Biochemist: The target is an ImmA/IrrE family metallo-endopeptidase from Mammaliicoccus. Its site is mostly helical, with a few loop residues, and the binder is a nanobody.

Target: MKIEEIVNDLTAYTIIDKYDLNIDYISNIHDIIIVYHDTISAYLKFNKHDVIYIKKDTKDKMWSTFCHEFGHYILHHTNQLKMNKLYNEKQEFQAEKFSLLFRMPERLTVSNELWTVDKLVQYFKVSYSDAHARIELLMNRSKTHRLVGVKSI

Starting nanobody: EVQLLESGGGEVQPGGSLRLSCAASGFTFSDHRMSWYRQAPGKQREWVSTISSSGFTNYAESVKGRFTISRDNAKNTLYLQMSSLRAEDTAVYYCATHIKPPGSRYLAKRTYWGQGTLVTVKP

Predicted structure:
Amino acid sequence: MKIEEIVNDLTAYTIIDKYDLNIDYISNIHDIIIVYHDTISAYLKFNKHDVIYIKKDTKDKMWSTFCHEFGHYILHHTNQLKMNKLYNEKQEFQAEKFSLLFRMPERLTVSNELWTVDKLVQYFKVSYSDAHARIELLMNRSKTHRLVGVKSI
Amino acid sequence: EVQLLESGGGEVQPGGSLRLSCAASGFTFSDHRMSWYRQAPGKQREWVSTISSSGFTNYAESVKGRFTISRDNAKNTLYLQMSSLRAEDTAVYYCATHIKPPGSRYLAKRTYWGQGTLVTVKP
Repeated sequence: MKIEEIVNDLTAYTIIDKYDLNIDYISNIHDIIIVYHDTISAYLKFNKHDVIYIKKDTKDKMWSTFCHEFGHYILHHTNQLKMNKLYNEKQEFQAEKFSLLFRMPERLTVSNELWTVDKLVQYFKVSYSDAHARIELLMNRSKTHRLVGVKSI
Repeated sequence: EVQLLESGGGEVQPGGSLRLSCAASGFTFSDHRMSWYRQAPGKQREWVSTISSSGFTNYAESVKGRFTISRDNAKNTLYLQMSSLRAEDTAVYYCATHIKPPGSRYLAKRTYWGQGTLVTVKP
């Protein structure tokens, strides 16, 4: 199970364009309760409800925070049912990789020919550091996999 | 198979009311949460309201207190009662649902959209 494949499956039939990449749409798809909080960001499960706390910040930063916690929901939720459980360094790395991939989905990246850092920054409104990391992930995956997002007839 | 068909849109004066309907077929309606979204010309689609399979409702802040979502599971129909309408409510309104396709892995879903119904609030 690779994180790239998980993200590609999650976005295949829900994300049509960049405007679908927002907290309200994604949280509604997955029945996740969003709580905007002054100090805390976390994914937690309460009484069979999935909750993501997002520390109040700029719109772009809150989107990045949401995608990181959404990564914990997707990747770690079957192993993370307790309040106050801390994620280890491996799980935090996985959530951050998930966040990069989800904020810059392969299908959209390929179909819009976003092959440079500048194009990713302009299209997805991400930092240059994140766009650079995304290009590296895309290059590495392309060495061993056929990328999704190329229209076929 | 899955079909969502909105109706009830039209022109209305500011402060007026409209009731939108969404007829659903091709899935077990009572098992699925249902949502309304809207898209004004030249703007991004935005979430309006959601009702869970058990009847719990939630609303975008911009419509809270003015719009009421409801469902009739016997008729497979979703409703949006809109009141105190304002010019900024002018949009094409879409109903939507999110269904796990057969054979899909983990939590992947597919979003199904209706074709939309236009609501115009005259200035």

Structural biologist: Every structure and effect on binding here comes from computation, not experiment. Numbering runs sequentially along each chain, without an antibody scheme. Each design builds on the current lead, the best one so far.

Biochemist: The binder's R105, in CDR3, forms a salt bridge with target D9. Is R105K harmful or helpful?

Structural biologist: Harmful, by prediction, so the starting nanobody stays. The variant cannot be placed reliably, leaving no contacts to explain why keeping the positive charge is not enough.

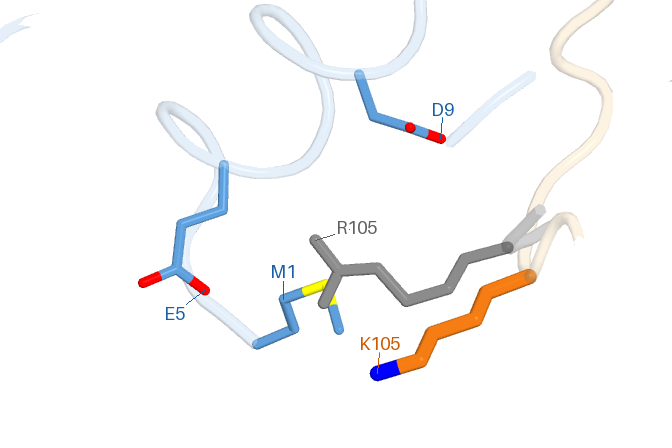
R105K is shown with the old side chain gray, the new one orange, and target M1, E5 and D9 blue. Each close-up shows one of several predicted models, with close polar atoms joined by dashes; the text follows the consensus of the predictions, so the two can differ.

Biochemist: K109 in CDR3 rests against target I29 and hydrogen-bonds to its backbone. Is binding diminished in the K109Y variant?

Structural biologist: No, predicted binding is enhanced, and this becomes the current lead. Tyrosine gives up the hydrogen bond but lies against both I29 and H30 of the target. Its broad ring probably covers that patch better than a flexible lysine.

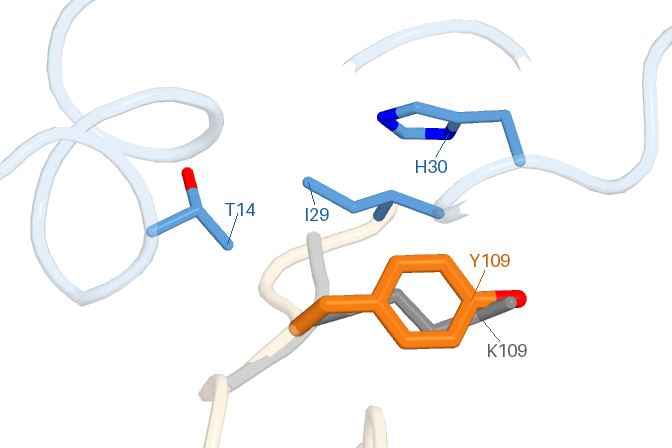
K109Y is shown with target T14, I29 and H30.

Biochemist: In CDR3, H98 touches target Y25 and I29, while P101 has no stable contact. Is H98F/P101L a gain or a loss, in your view?

Structural biologist: A large predicted gain, and both mutations are carried forward. F98 meets target N28 and I29, and L101 reaches target Y13. Added nonpolar contact may outweigh what disappears: hydrogen bonds from binder S35 and Y37 to target N28, and binder R45's salt bridge to target D20. Neither mutation can be credited alone.

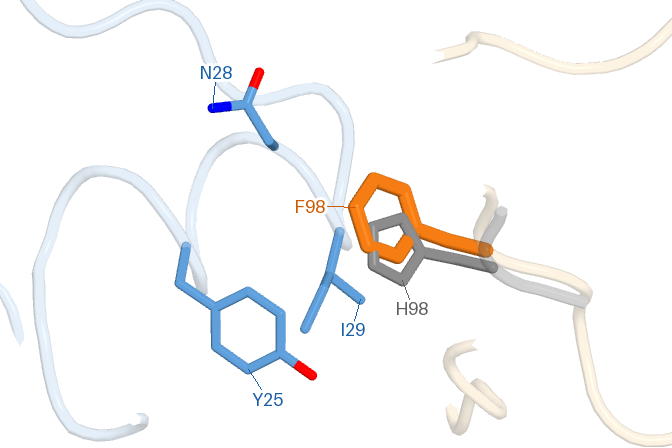
H98F is shown with target Y25, N28 and I29.

Biochemist: Y106 in CDR3 contacts target M1 and D9, hydrogen-bonding to the latter. Does Y106L hurt or help?

Structural biologist: Neither, in the predictions, so the current lead stays. Leucine finds no lasting contact, while binder L107 picks up target I74. Either the tyrosine contributes little or that new contact compensates.

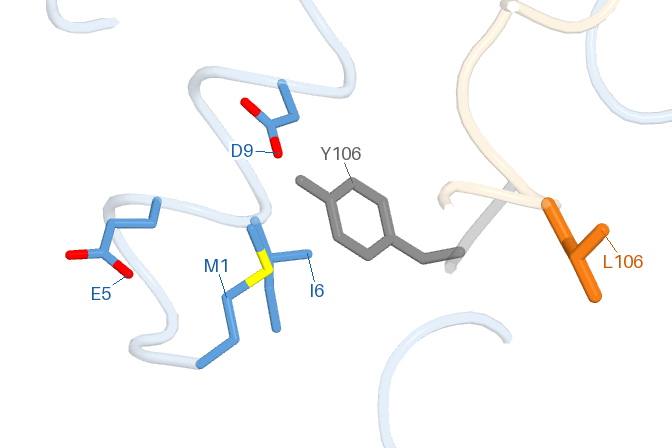
Y106L is shown with target M1, E5, I6 and D9.

Biochemist: Binder F98 sits against target N28 and I29, and binder Y109 against I29 and H30. Does F98T/Y109M diminish binding?

Structural biologist: Yes, as modelled, and it is dropped. T98 touches only target I29, while M109 keeps both partners. The hydrogen bonds to target N28 and the bridge to D20 return, but apparently cannot make up for two aromatic rings.

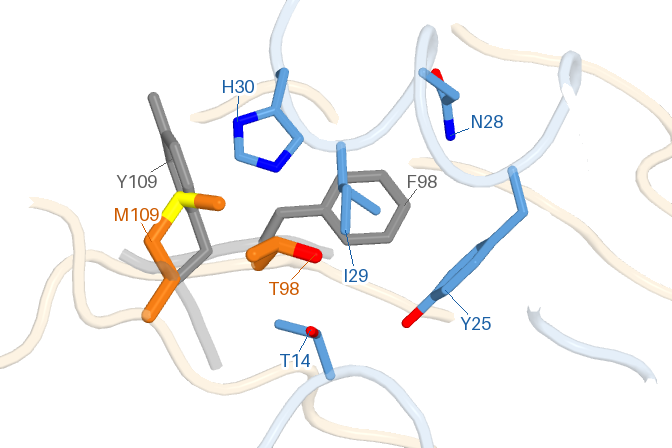
F98T/Y109M is shown with target Y25, N28, I29 and H30.

Biochemist: L101 and R110 in CDR3 both lean on target Y13. Would you call L101V/R110N a gain or a loss?

Structural biologist: A large computed loss. V101 still reaches Y13, but N110 only grazes it. Binder T111 also loses its hydrogen bonds to the target's Y13 backbone and Y25. Despite some contacts gained elsewhere, the shorter side chains may leave this stretch of CDR3 poorly seated.

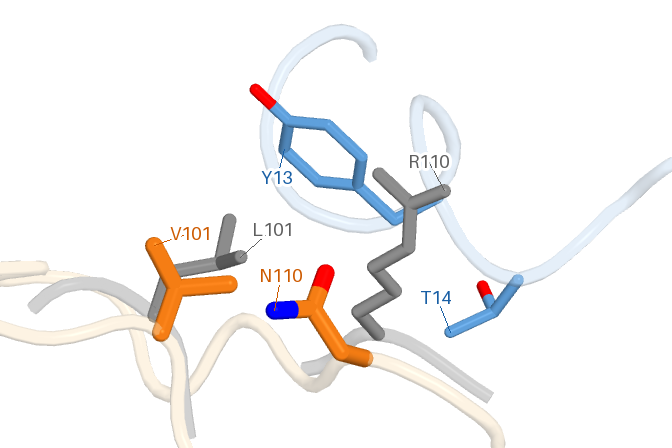
L101V/R110N is shown with target Y13 and T14.

Biochemist: R33 in CDR1 hydrogen-bonds to the backbone of target N28 and touches D31, while binder Y106 contacts target M1 and D9. Is R33H/Y106W harmful or helpful?

Structural biologist: Harmful, the predictions suggest. H33 keeps the backbone bond but loses D31. W106 lies against target M1 and I6, without the hydrogen bond to D9. A shorter, mostly neutral histidine may suit the acidic D31 less well, though either mutation could be responsible.

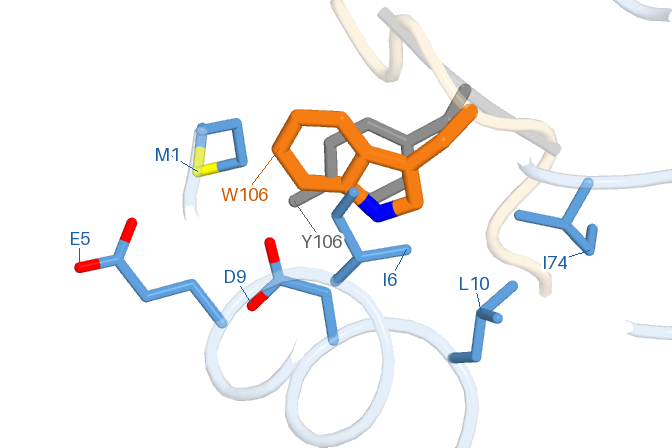
Y106W is shown with target M1, I6, D9 and their neighbours.

Biochemist: With binder R33 on target N28 and D31, and binder L101 on target Y13, is binding diminished by R33L/L101P?

Structural biologist: Yes, predicted binding falls sharply. L33 touches D31 but loses the bond to N28, and the restored proline lets go of Y13. Binder T111's backbone bond to Y13 goes too. The design probably suffers from loosening both parts of the site at once.

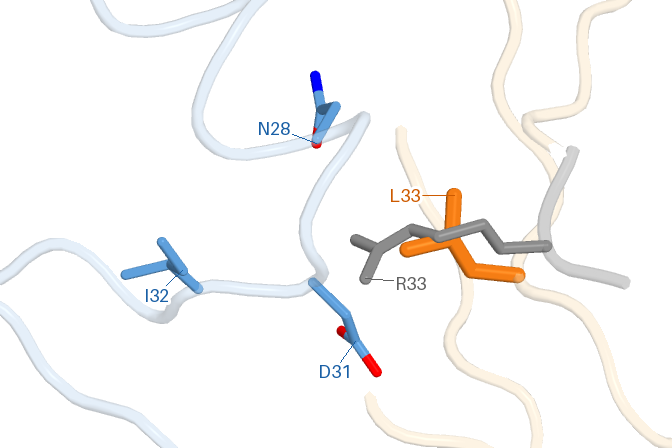
R33L is shown with target N28, D31 and I32.

Biochemist: T111 in CDR3 makes a backbone-to-backbone hydrogen bond with target Y13, and both touches and hydrogen-bonds to target Y25. Binder Y106 meets target M1 and D9. Is Y106K/T111F a gain or a loss?

Structural biologist: A heavy loss, as computed. No dependable binding arrangement emerges, so the new contacts are unknown. Phenylalanine lacks threonine's hydroxyl and may be too bulky there, but the lysine could also contribute.

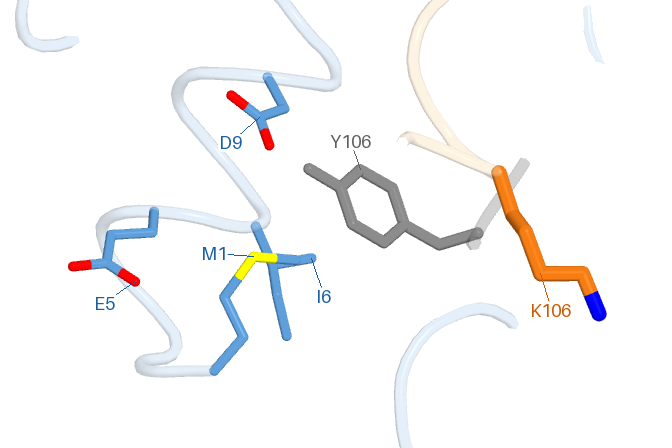
Y106K is shown with target M1, E5, I6 and D9.

Biochemist: S35 in CDR1 only brushes target N28, and binder R110 rests on target Y13. Does S35Q/R110L hurt or help?

Structural biologist: It is predicted to hurt greatly. Q35 contacts N28 and hydrogen-bonds to its backbone, and L110 still meets Y13. However, binder L101 leaves Y13, and binder T111 trades its two hydrogen bonds for a different one to the Y13 backbone and contact with target T14. That CDR3 rearrangement plausibly costs more than the new contacts return.

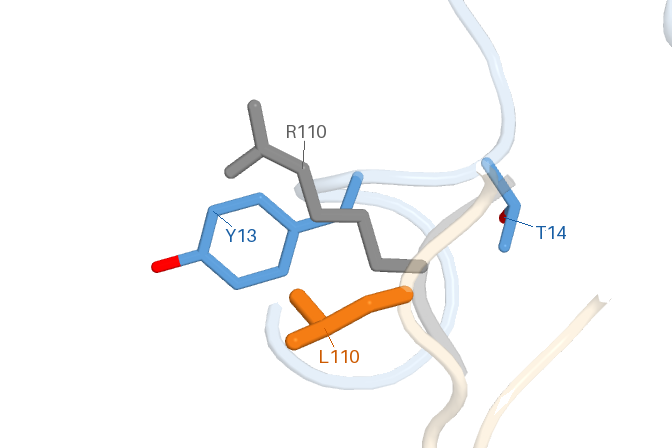
R110L is shown with target Y13 and T14.

Biochemist: Binder S35 hardly reaches target N28, whereas binder Y109 covers target I29 and H30. Is binding weaker with S35F/Y109V?

Structural biologist: Yes, much weaker by prediction. The variant's placement is too uncertain for contacts to explain it. Phenylalanine might crowd a space suited to serine, and valine offers much less surface than tyrosine.

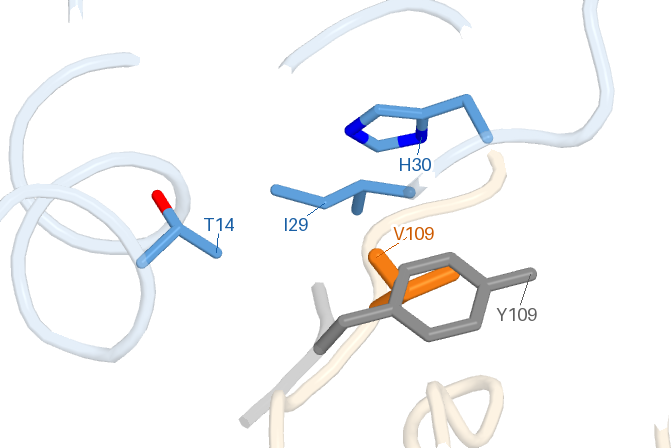
Y109V is shown with target T14, I29 and H30.

Biochemist: Binder R33 engages target N28 and D31, on either side of the I29 and H30 that binder Y109 covers. Is R33H/Y109W harmful or helpful?

Structural biologist: Very harmful, as modelled, with no trustworthy geometry to inspect. Keeping an aromatic ring at binder position 109 is apparently not enough alongside R33H, though tryptophan's own effect remains unknown.

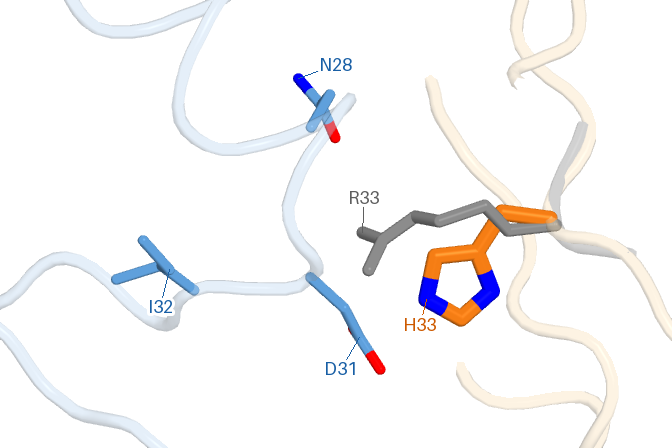
R33H, overlaid on the earlier design's pose, is shown with target N28, D31 and I32.

Biochemist: Binder R33 holds target N28 and D31, and binder T111 holds target Y13 and Y25. Is R33V/T111I a gain or a loss, in your view?

Structural biologist: A large predicted loss, and again the complex is too uncertain to read. Both new side chains are nonpolar, so lost hydrogen bonding is a reasonable guess.

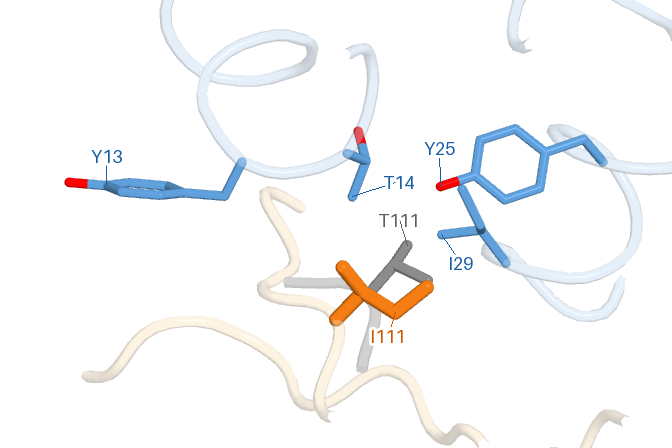
T111I is shown with target Y13, T14, Y25 and I29.

Biochemist: Given binder T111's hydrogen bonds to target Y13 and Y25, is T111L alone harmful or helpful?

Structural biologist: Strongly harmful, by prediction. Leucine keeps the backbone bond to Y13 but loses both the hydrogen bond and the packing with Y25. In the binder's framework, W113 also leaves Y25 and W47 leaves target D24, while binder F98 exchanges target N28 for T14. I infer that a small, hydroxyl-bearing side chain fits here, and a larger nonpolar one disturbs the surrounding interface.

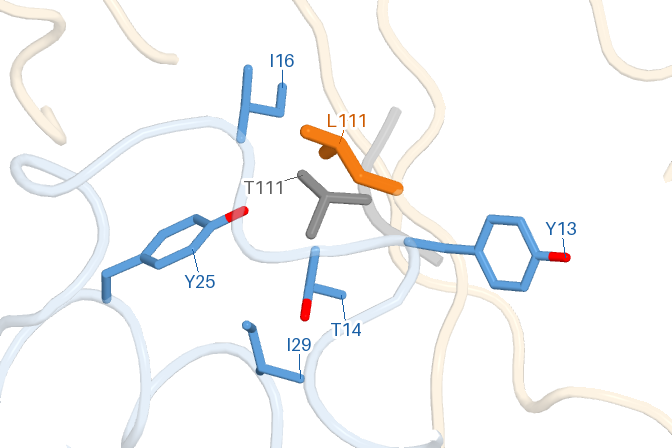
T111L is shown with target Y13, T14, I16, Y25 and I29.

Biochemist: Binder Y109 lies across target I29 and H30. Is binding diminished in the Y109I variant?

Structural biologist: Yes, computed binding is greatly diminished, so the current lead stays. Isoleucine touches the same pair, so the partners alone do not explain it. Binder W47 loses target D24 and N28, although binder S35 and Y37 regain their bonds to N28. Tyrosine's flat ring may seat the nanobody in a way a branched chain cannot.

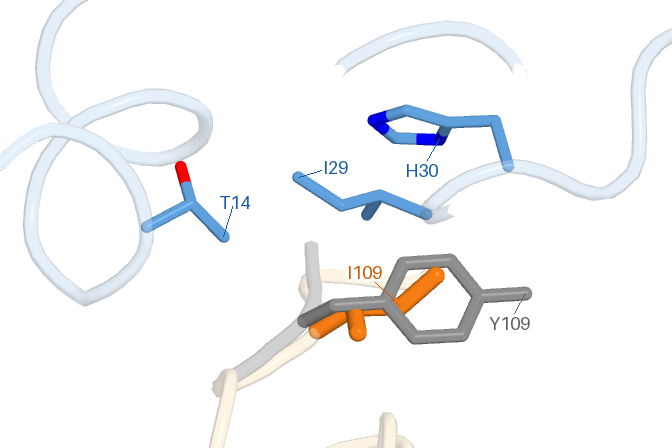
Y109I is shown with target T14, I29 and H30.

Biochemist: Which design comes out best overall?

Structural biologist: H98F/P101L/Y109 is the winning CDR3 combination, reached through K109Y and then H98F/P101L. It is predicted to bind far better than the start, and its interface is modelled with confidence.

Final nanobody: EVQLLESGGGEVQPGGSLRLSCAASGFTFSDHRMSWYRQAPGKQREWVSTISSSGFTNYAESVKGRFTISRDNAKNTLYLQMSSLRAEDTAVYYCATFIKLPGSRYLAYRTYWGQGTLVTVKP

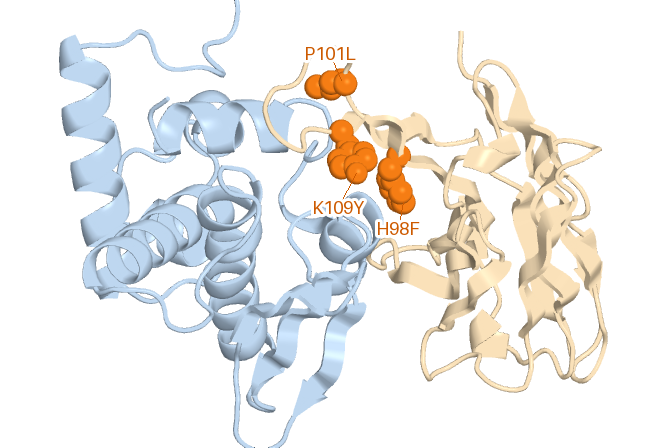
The final complex is shown with the target pale blue, the binder pale orange, and the H98F/P101L/K109Y side chains as orange spheres.

Biochemist: So what does this target want from a binder?

Structural biologist: The predictions favor aromatic and nonpolar CDR3 side chains around a few well-placed hydrogen bonds. The clearest cases are tyrosine at binder position 109, over target I29 and H30, and threonine at 111, bonded to target Y25 and the Y13 backbone.

Paired mutations give less direct support for binder F98 against target N28 and I29, binder L101 and R110 against target Y13, and binder R33 reaching target N28 and D31. The binder's framework residues Y37, W47 and W113 add aromatic contact around target D24, Y25 and N28, while its position 106 tolerates leucine.

The predictions disfavor isoleucine at binder position 109, larger nonpolar residues at 111, lysine at 105 and, less certainly, enlarging S35. They also argue against chasing extra hydrogen bonds to target N28 at the expense of CDR3's fit against Y13, Y25 and I29.